Researcher: This site mixes exposed greasy side chains and a glycine-rich strand with lysines and arginines, so a nanobody must cover nonpolar surface while accommodating charge. The target is a TfoX N-terminal domain-containing protein from Lactobacillales.

Target sequence: MTKWSEQEFLGPVLKEAAMLGTVTTKKSFLGGTVIWIDKVKIGGVIRDRQGFLFQLKPTKKGEMILQEYAKQPEHLGKSDSSFTFKTMDNLPFLAELIQATFEELKR

Starting nanobody: QVQLVESGGGLVQAGDSLRLSCAASGRTDSILALGWFRQAPGKERERVASISYDSSITDYADSVKGRFTISRDNAKRTLYLQMNTLKPEDTAVYYCAARVSLFKTYWGQGTQVTVSS

Predicted complex (target, then binder):
């Protein structure tokens, strides 16, 4: 099982986020990075015992994408407050997921 | 819903030790990480120490490394901060925090620690 580093998540995520708007970041609890696009907090990378995890704000469009492309092996958990991923290898999936999440949250 | 209650603060002399406790109740199975933060008068709240829920990863602010130890007792649902070699600059209100996601953190009411020289 390959553990993803913070930078392995951040690189692709920030690249895709920058295509959608102005990206800002701040350090998170236990290390890691919280990510905003145009002042909309979309998610971030957090440290856990198994390395780093990617989290997104739960949205209806995000859930539909997870069900359709999914992506269940990468989706560690779903709760009222987050979608959590141990890996994210599929860049077209990542781009669509981030875009859908941002578009729903910015409204 | 998670509730957090701090205890163990007080007035001590420089060089003394003090142990803070934080009792957690409610949906504690949702907690990803716990931490201690502090806020001195006129300053922003700052992270002191944090610990993953399974206690496998800890992190400390540089100003407290080697002096403070964060730990937890899962059976008692309690988070601890052992503070050794206290300095006047450690004077602050100390807060317990429980992170359930990047989007939700629960906070305690705080406990005052005052270190006189």
């Amino acid at each position: 099982m390959t553990k993803w580093s913070e930078q392995e998540f951040l690189g692709p995520v920030l690249k895709e986020a920058a295509m959608l708007g102005t990206v800002t970041t701040k350090k998170s609890f236990l290390g890691g990075t919280v990510i905003w696009i145009d002042k909309v907090k979309i998610g971030g990378v957090i440290r856990d015992r198994q390395g780093f995890l990617f989290q997104l704000k739960p949205t209806k469009k995000g859930e539909m994408i997870l069900q359709e492309y999914a992506k269940q092996p990468e989706h560690l958990g779903k709760s009222d407050s987050s979608f959590t991923f141990k890996t994210m290898d599929n860049l077209p999936f990542l781009a669509e997921l981030i875009q859908a999440t941002f578009e729903e949250l910015k409204r | 819903q998670v509730q957090l209650v701090e205890s163990g603060g007080g007035l001590v002399q420089a060089g003394d030790s003090l142990r803070l406790s934080c009792a957690a109740s409610g949906r504690t199975d949702s907690i990803l990480a716990l931490g201690w933060f502090r806020q001195a008068p006129g300053k922003e709240r700052e992270r002191v120490a944090s610990i993953s829920y399974d206690s496998s990863i800890t992190d400390y602010a540089d100003s407290v490394k080697g002096r403070f130890t964060i730990s937890r007792d899962n059976a008692k649902r309690t988070l601890y901060l052992q503070m050794n070699t206290l300095k006047p600059e450690d004077t602050a209100v100390y807060y317990c925090a429980a992170r359930v996601s990047l989007f939700k953190t629960y906070w305690g009411q705080g406990t005052q620690v005052t270190v006189s020289s």

Modeller: Every structure and binding effect here is inferred by computation, not observed. Numbering is sequential along each chain, with no antibody scheme. The template means the best design so far.

Researcher: Take L32Y with I57L. In CDR1, L32 grazes target I46 and Q55; in CDR2, I57 rests on target R47. Gain, loss or neutral?

Modeller: A predicted gain, making this the template. Y32 packs against target I46 and D48, L57 keeps the R47 contact, and the binder's D29 and I31 gain backbone hydrogen bonds to target R49. Tyrosine's reach may help, though neither change is isolated.

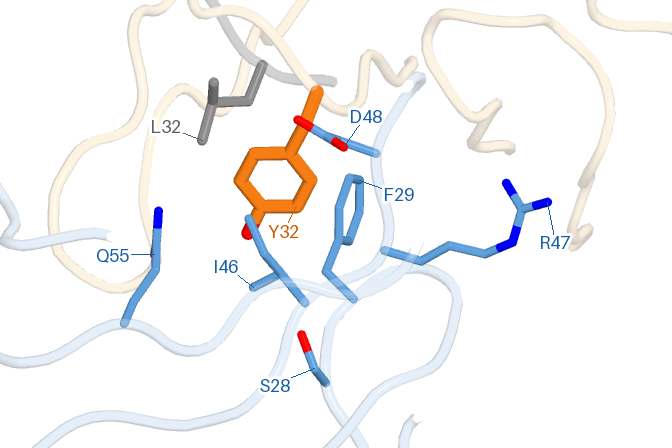
L32Y near target I46 and D48, with the old side chain gray, the new one orange and target residues blue. In every panel, a dashed line is a polar contact in that particular model; only those that persist from model to model count as bonds in the text.

Researcher: In CDR2, Y53 lies against target R49 and D54 brushes target R47. Y53R with D54R: good idea or bad?

Modeller: Bad; predicted binding drops. R54 forms a salt bridge with target D48 but sits beside target R49, while R53 finds no steady partner. The CDR1 bonds to R49 disappear. Repulsion may outweigh the new bridge.

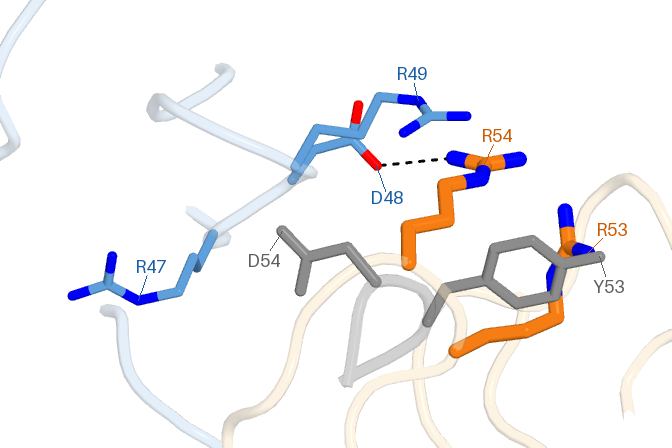
D54R and Y53R beside target R47, D48 and R49.

Researcher: Rate D54N with F103D. D54 skims target R47, while CDR3's F103 covers target K41, I42, G43, L56 and K57.

Modeller: Strongly negative, by prediction. No reliable binding arrangement emerges. Aspartate probably cannot replace a ring lying over backbone and nonpolar side-chain atoms, even with lysines nearby.

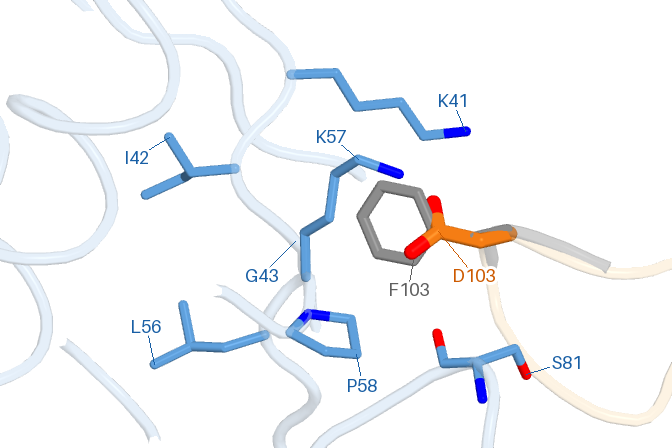
F103D laid onto the template's pose, near target K41, I42, G43, L56 and K57.

Researcher: I31 bonds through its backbone to target R49, and CDR2's I51 hardly reaches target L30. Does I31Y with I51H tend to improve or spoil binding?

Modeller: Neither in the predictions, so the template stays. Y31 keeps the bond, which needs no particular side chain, and H51 remains marginal. Some packing on target F29 goes, without evident cost.

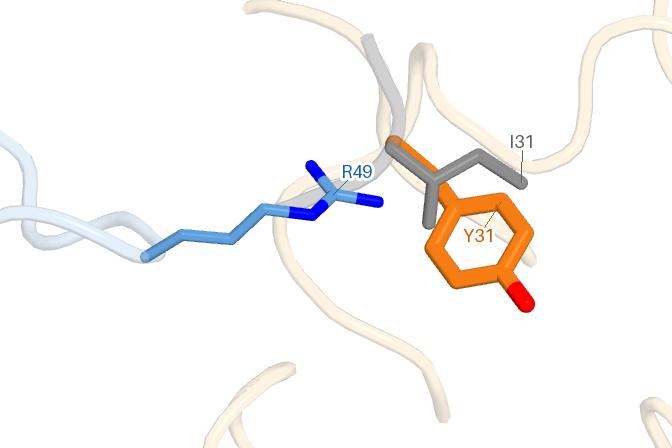
I31Y beside target R49.

Researcher: Assess T28W with S52K. CDR1's T28 grazes target R49, and CDR2's S52 grazes target L30.

Modeller: Expected to lose affinity. K52 bonds to the backbone of target L30, but W28 has no lasting contact. The binder's A33 leaves target F29 and its S50 leaves L30, which may cost more than the new contacts return.

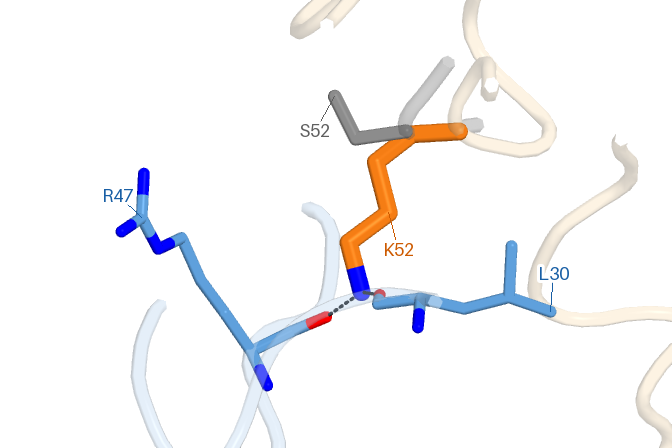
S52K near target L30 and R47.

Researcher: How would you label A33P with F103D? CDR1's A33 sits against target F29 and L30, and F103 spans target K41 to G43, L56 and K57.

Modeller: A large predicted loss, with no trustworthy pose. Both designs containing F103D fare this way, which implicates losing the ring, although proline could also distort CDR1.

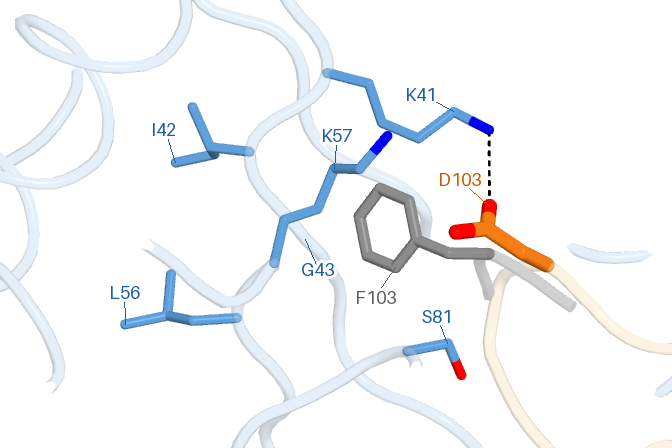
F103D with target K41, I42, G43, L56 and K57.

Researcher: Y32 contacts target I46 and D48. In CDR3, V100 brushes target Q55 and S81; L102 covers target G43, G44 and I46, with backbone bonds to K41 and Q55. Are Y32E, V100G and L102M a good idea?

Modeller: No, modelled affinity falls. The pose shifts: E32 scarcely meets I46, G100 loses touch, and M102 moves toward target L56, K57 and S82 without those backbone bonds. Branched leucine may seat the loop better, but three changes share the result.

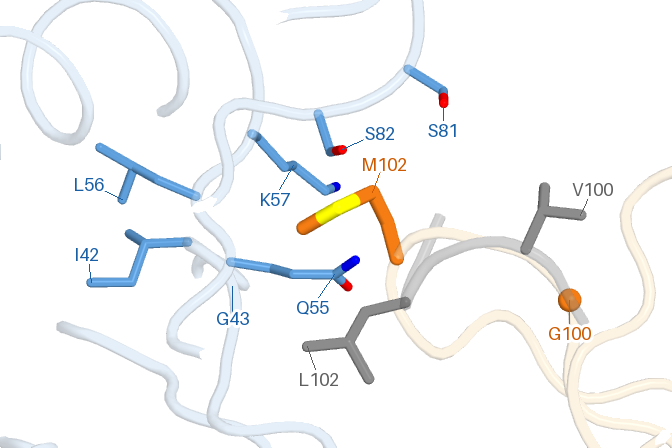
L102M and V100G near target G43, Q55, L56 and S82.

Researcher: Rate I31Y with Y53R. Both old residues meet target R49, I31 by a backbone bond and Y53 by packing.

Modeller: Null, most likely, in predicted affinity; the template stands. Y31 disengages, R53 brings positive charge near R49, and the binder's D29 loses its bond there. These contacts appear dispensable, casting suspicion on D54R in the earlier pairing.

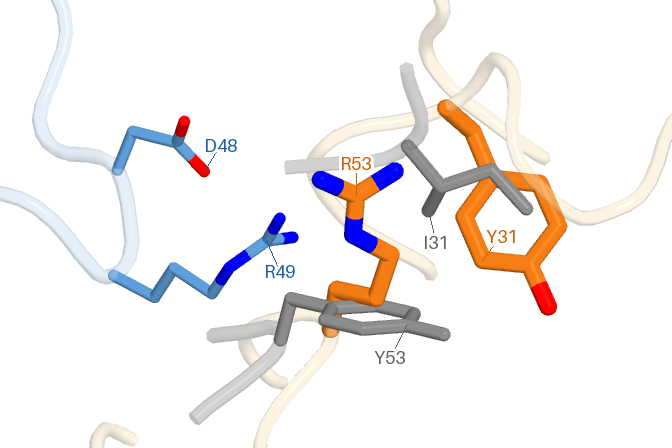
Y53R and I31Y near target D48 and R49.

Researcher: S52 only skims target L30, while L102 lies over target G43, G44 and I46 and bonds to K41 and Q55. What do S52D and L102Q tend to do?

Modeller: They spoil predicted binding severely, leaving the pose uncertain. Burying glutamine's amide against a nonpolar patch is plausibly costly, as is placing aspartate near L30.

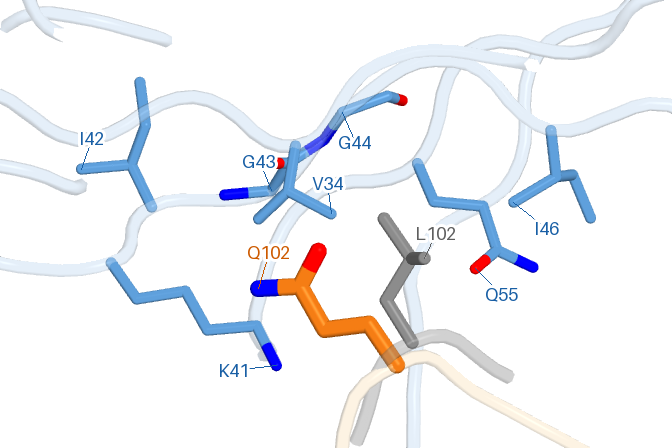
L102Q laid onto the template's pose, near target G43, G44, I46 and Q55.

Researcher: Assess Y32L with T58K. Y32 leans on target I46 and D48; CDR2's T58 just reaches target L30.

Modeller: Likely to lose affinity, as modelled. L32 keeps only I46, K58 has no stable partner, and the CDR1 bonds to target R49 go. Reversing L32Y hints that tyrosine matters, though T58K may contribute.

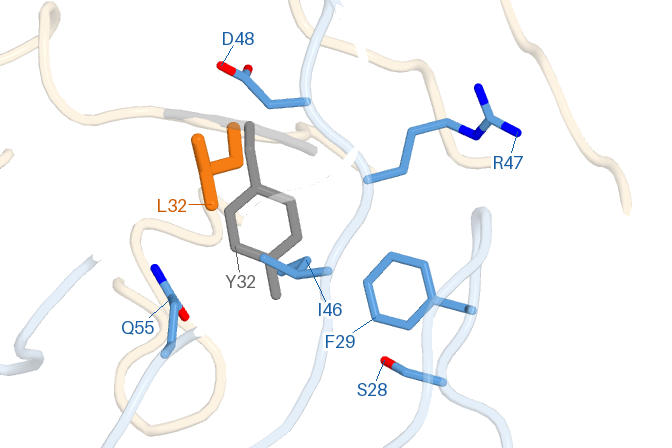
Y32L near target I46 and D48.

Researcher: Label G35K with S50V. G35, ending CDR1, grazes target F29; CDR2's S50 packs against target F29 and L30.

Modeller: A large computed loss, without a dependable pose. Small residues here probably leave room for the target's protruding loop, which lysine or branched valine could crowd.

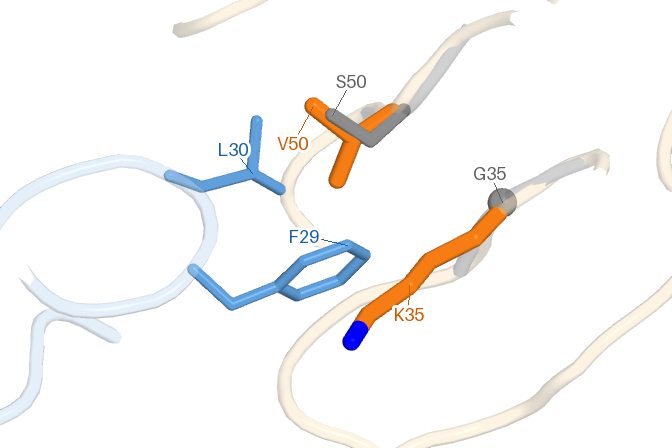
S50V and G35K laid onto the template's pose, beside target F29 and L30.

Researcher: L57 rests on target R47. CDR3's R99 touches target F29, close to positive K41, and F103 covers the patch around target I42. L57W, R99W and F103Q: good or bad?

Modeller: Very bad for predicted binding; no convincing complex forms. Another polar replacement for F103 is suspect, but two bulky tryptophans could also obstruct the fit.

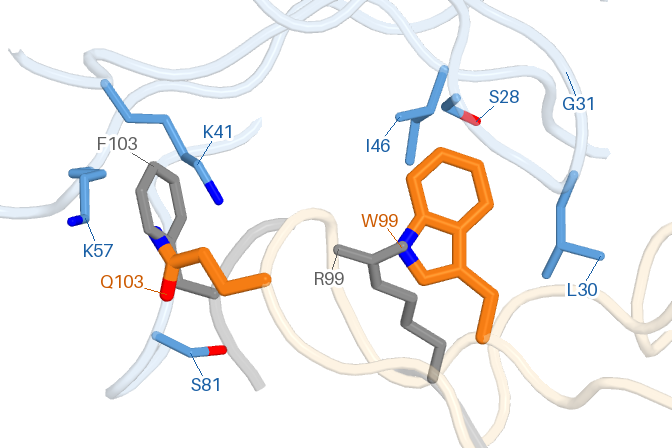
F103Q and R99W near target L30, K41, I46 and K57.

Researcher: Rate S30G, S56D and R99Q. CDR1's S30 brushes target R49, CDR2's S56 hydrogen-bonds to target R47, and R99 meets target F29 near K41.

Modeller: Positive, by prediction, and all three enter the template. Q99 keeps the F29 contact without facing K41 with a like charge, a plausible benefit that adds no bulk. G30 and D56 make no steady contacts. Y32 trades target D48 for L30 and a hydrogen bond to target R47's backbone, while the CDR1 bonds to R49 lapse.

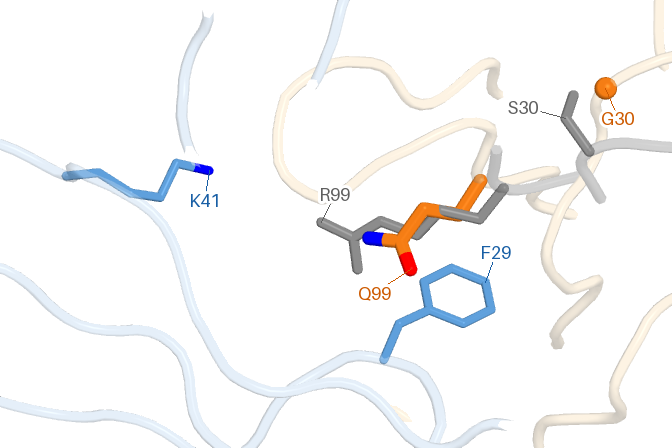
R99Q and S30G, with target F29 and K41.

Researcher: Y32 now packs on target L30, I46 and R47, bonding to that arginine's backbone. L57 contacts target L30, R47 and D48. Does Y32V with L57Y tend to help or hurt?

Modeller: It hurts in the predictions. V32 merely brushes L30, Y57 retains only R47, and the binder's T58 loses a backbone bond to target R47. Valine seems too short, and tyrosine may fit leucine's space poorly.

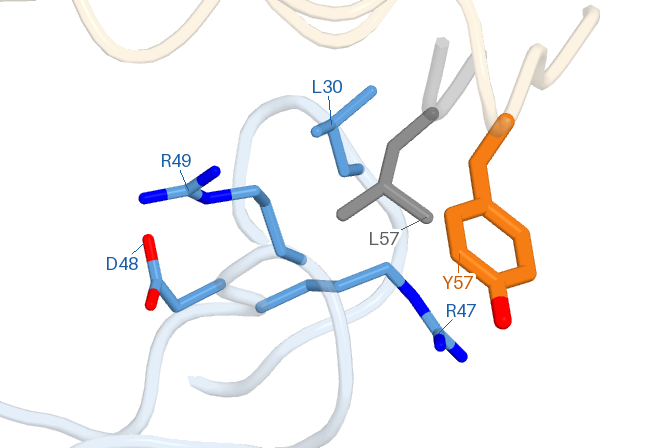
L57Y near target L30, R47, D48 and R49.

Researcher: Assess Y32F with S50T. Y32 holds target L30, I46 and R47; S50 touches target F29 and L30 and bonds to F29's backbone.

Modeller: Expected to lose affinity. F32 keeps only I46, and T50 preserves its bond but leaves L30. Tyrosine's hydroxyl probably anchors the ring, though threonine's extra methyl could also interfere.

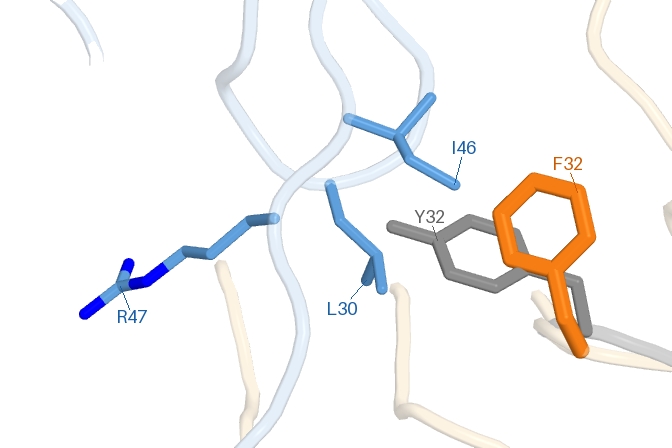
Y32F near target L30, I46 and R47.

Researcher: Label S52A, Y53R and L102P. S52 grazes target L30, Y53 has no steady contact, and L102 covers target G43, G44, I46 and Q55, with backbone bonds to K41 and Q55.

Modeller: A large predicted loss. A52 and R53 remain peripheral, but P102 loses the glycine contacts and both bonds, and the binder's S101 loses its bonds to target S81. Proline lacks a backbone NH and restricts the loop, making it the likeliest cause.

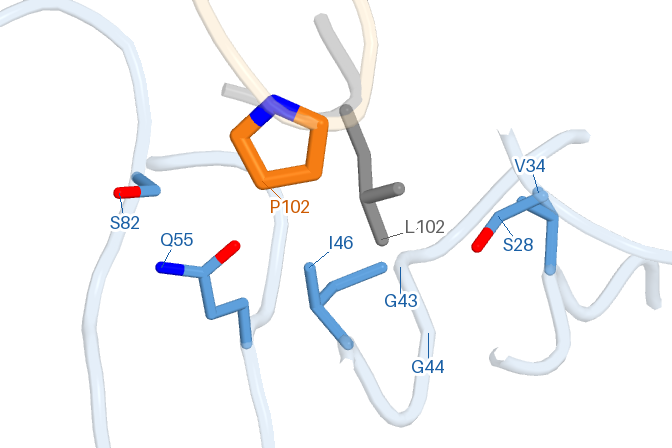
L102P near target G43, G44, I46 and Q55.

Researcher: Which design is best overall, and what does this target want?

Modeller: The one carrying S30G, L32Y, S56D, I57L and R99Q. It is predicted to bind far better than the start, with moderate confidence in its interface.

Final nanobody: QVQLVESGGGLVQAGDSLRLSCAASGRTDGIYALGWFRQAPGKERERVASISYDSDLTDYADSVKGRFTISRDNAKRTLYLQMNTLKPEDTAVYYCAAQVSLFKTYWGQGTQVTVSS

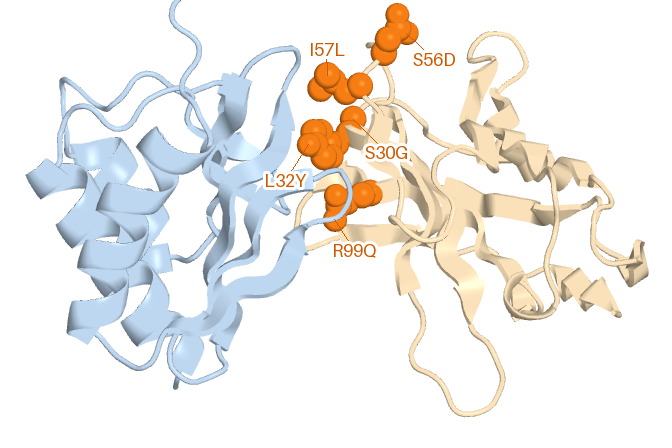
The final complex, target pale blue and binder pale orange, with side chains that differ from the start as orange spheres.

Modeller: The predictions favor two main grips, though grouped changes leave individual contributions uncertain. One cradles target F29 and L30 with small binder residues A33, G35 and S50, backed by F37, A97 and neutral Q99. Alongside, Y32 offers a ring to target I46 and a hydrogen bond to target R47's backbone, L57 adds aliphatic packing, and D59 pairs with target K27.

The other lays the binder's L102 and F103 over target K41 to G44. It favors leucine with an available backbone NH, then an aromatic ring, with S101 bonding to target S81. The predictions argue against polar residues at binder positions 102 and 103, proline at 102, bulk around target F29, and probably positive charge facing target K41. Contacts with target R49 appear optional.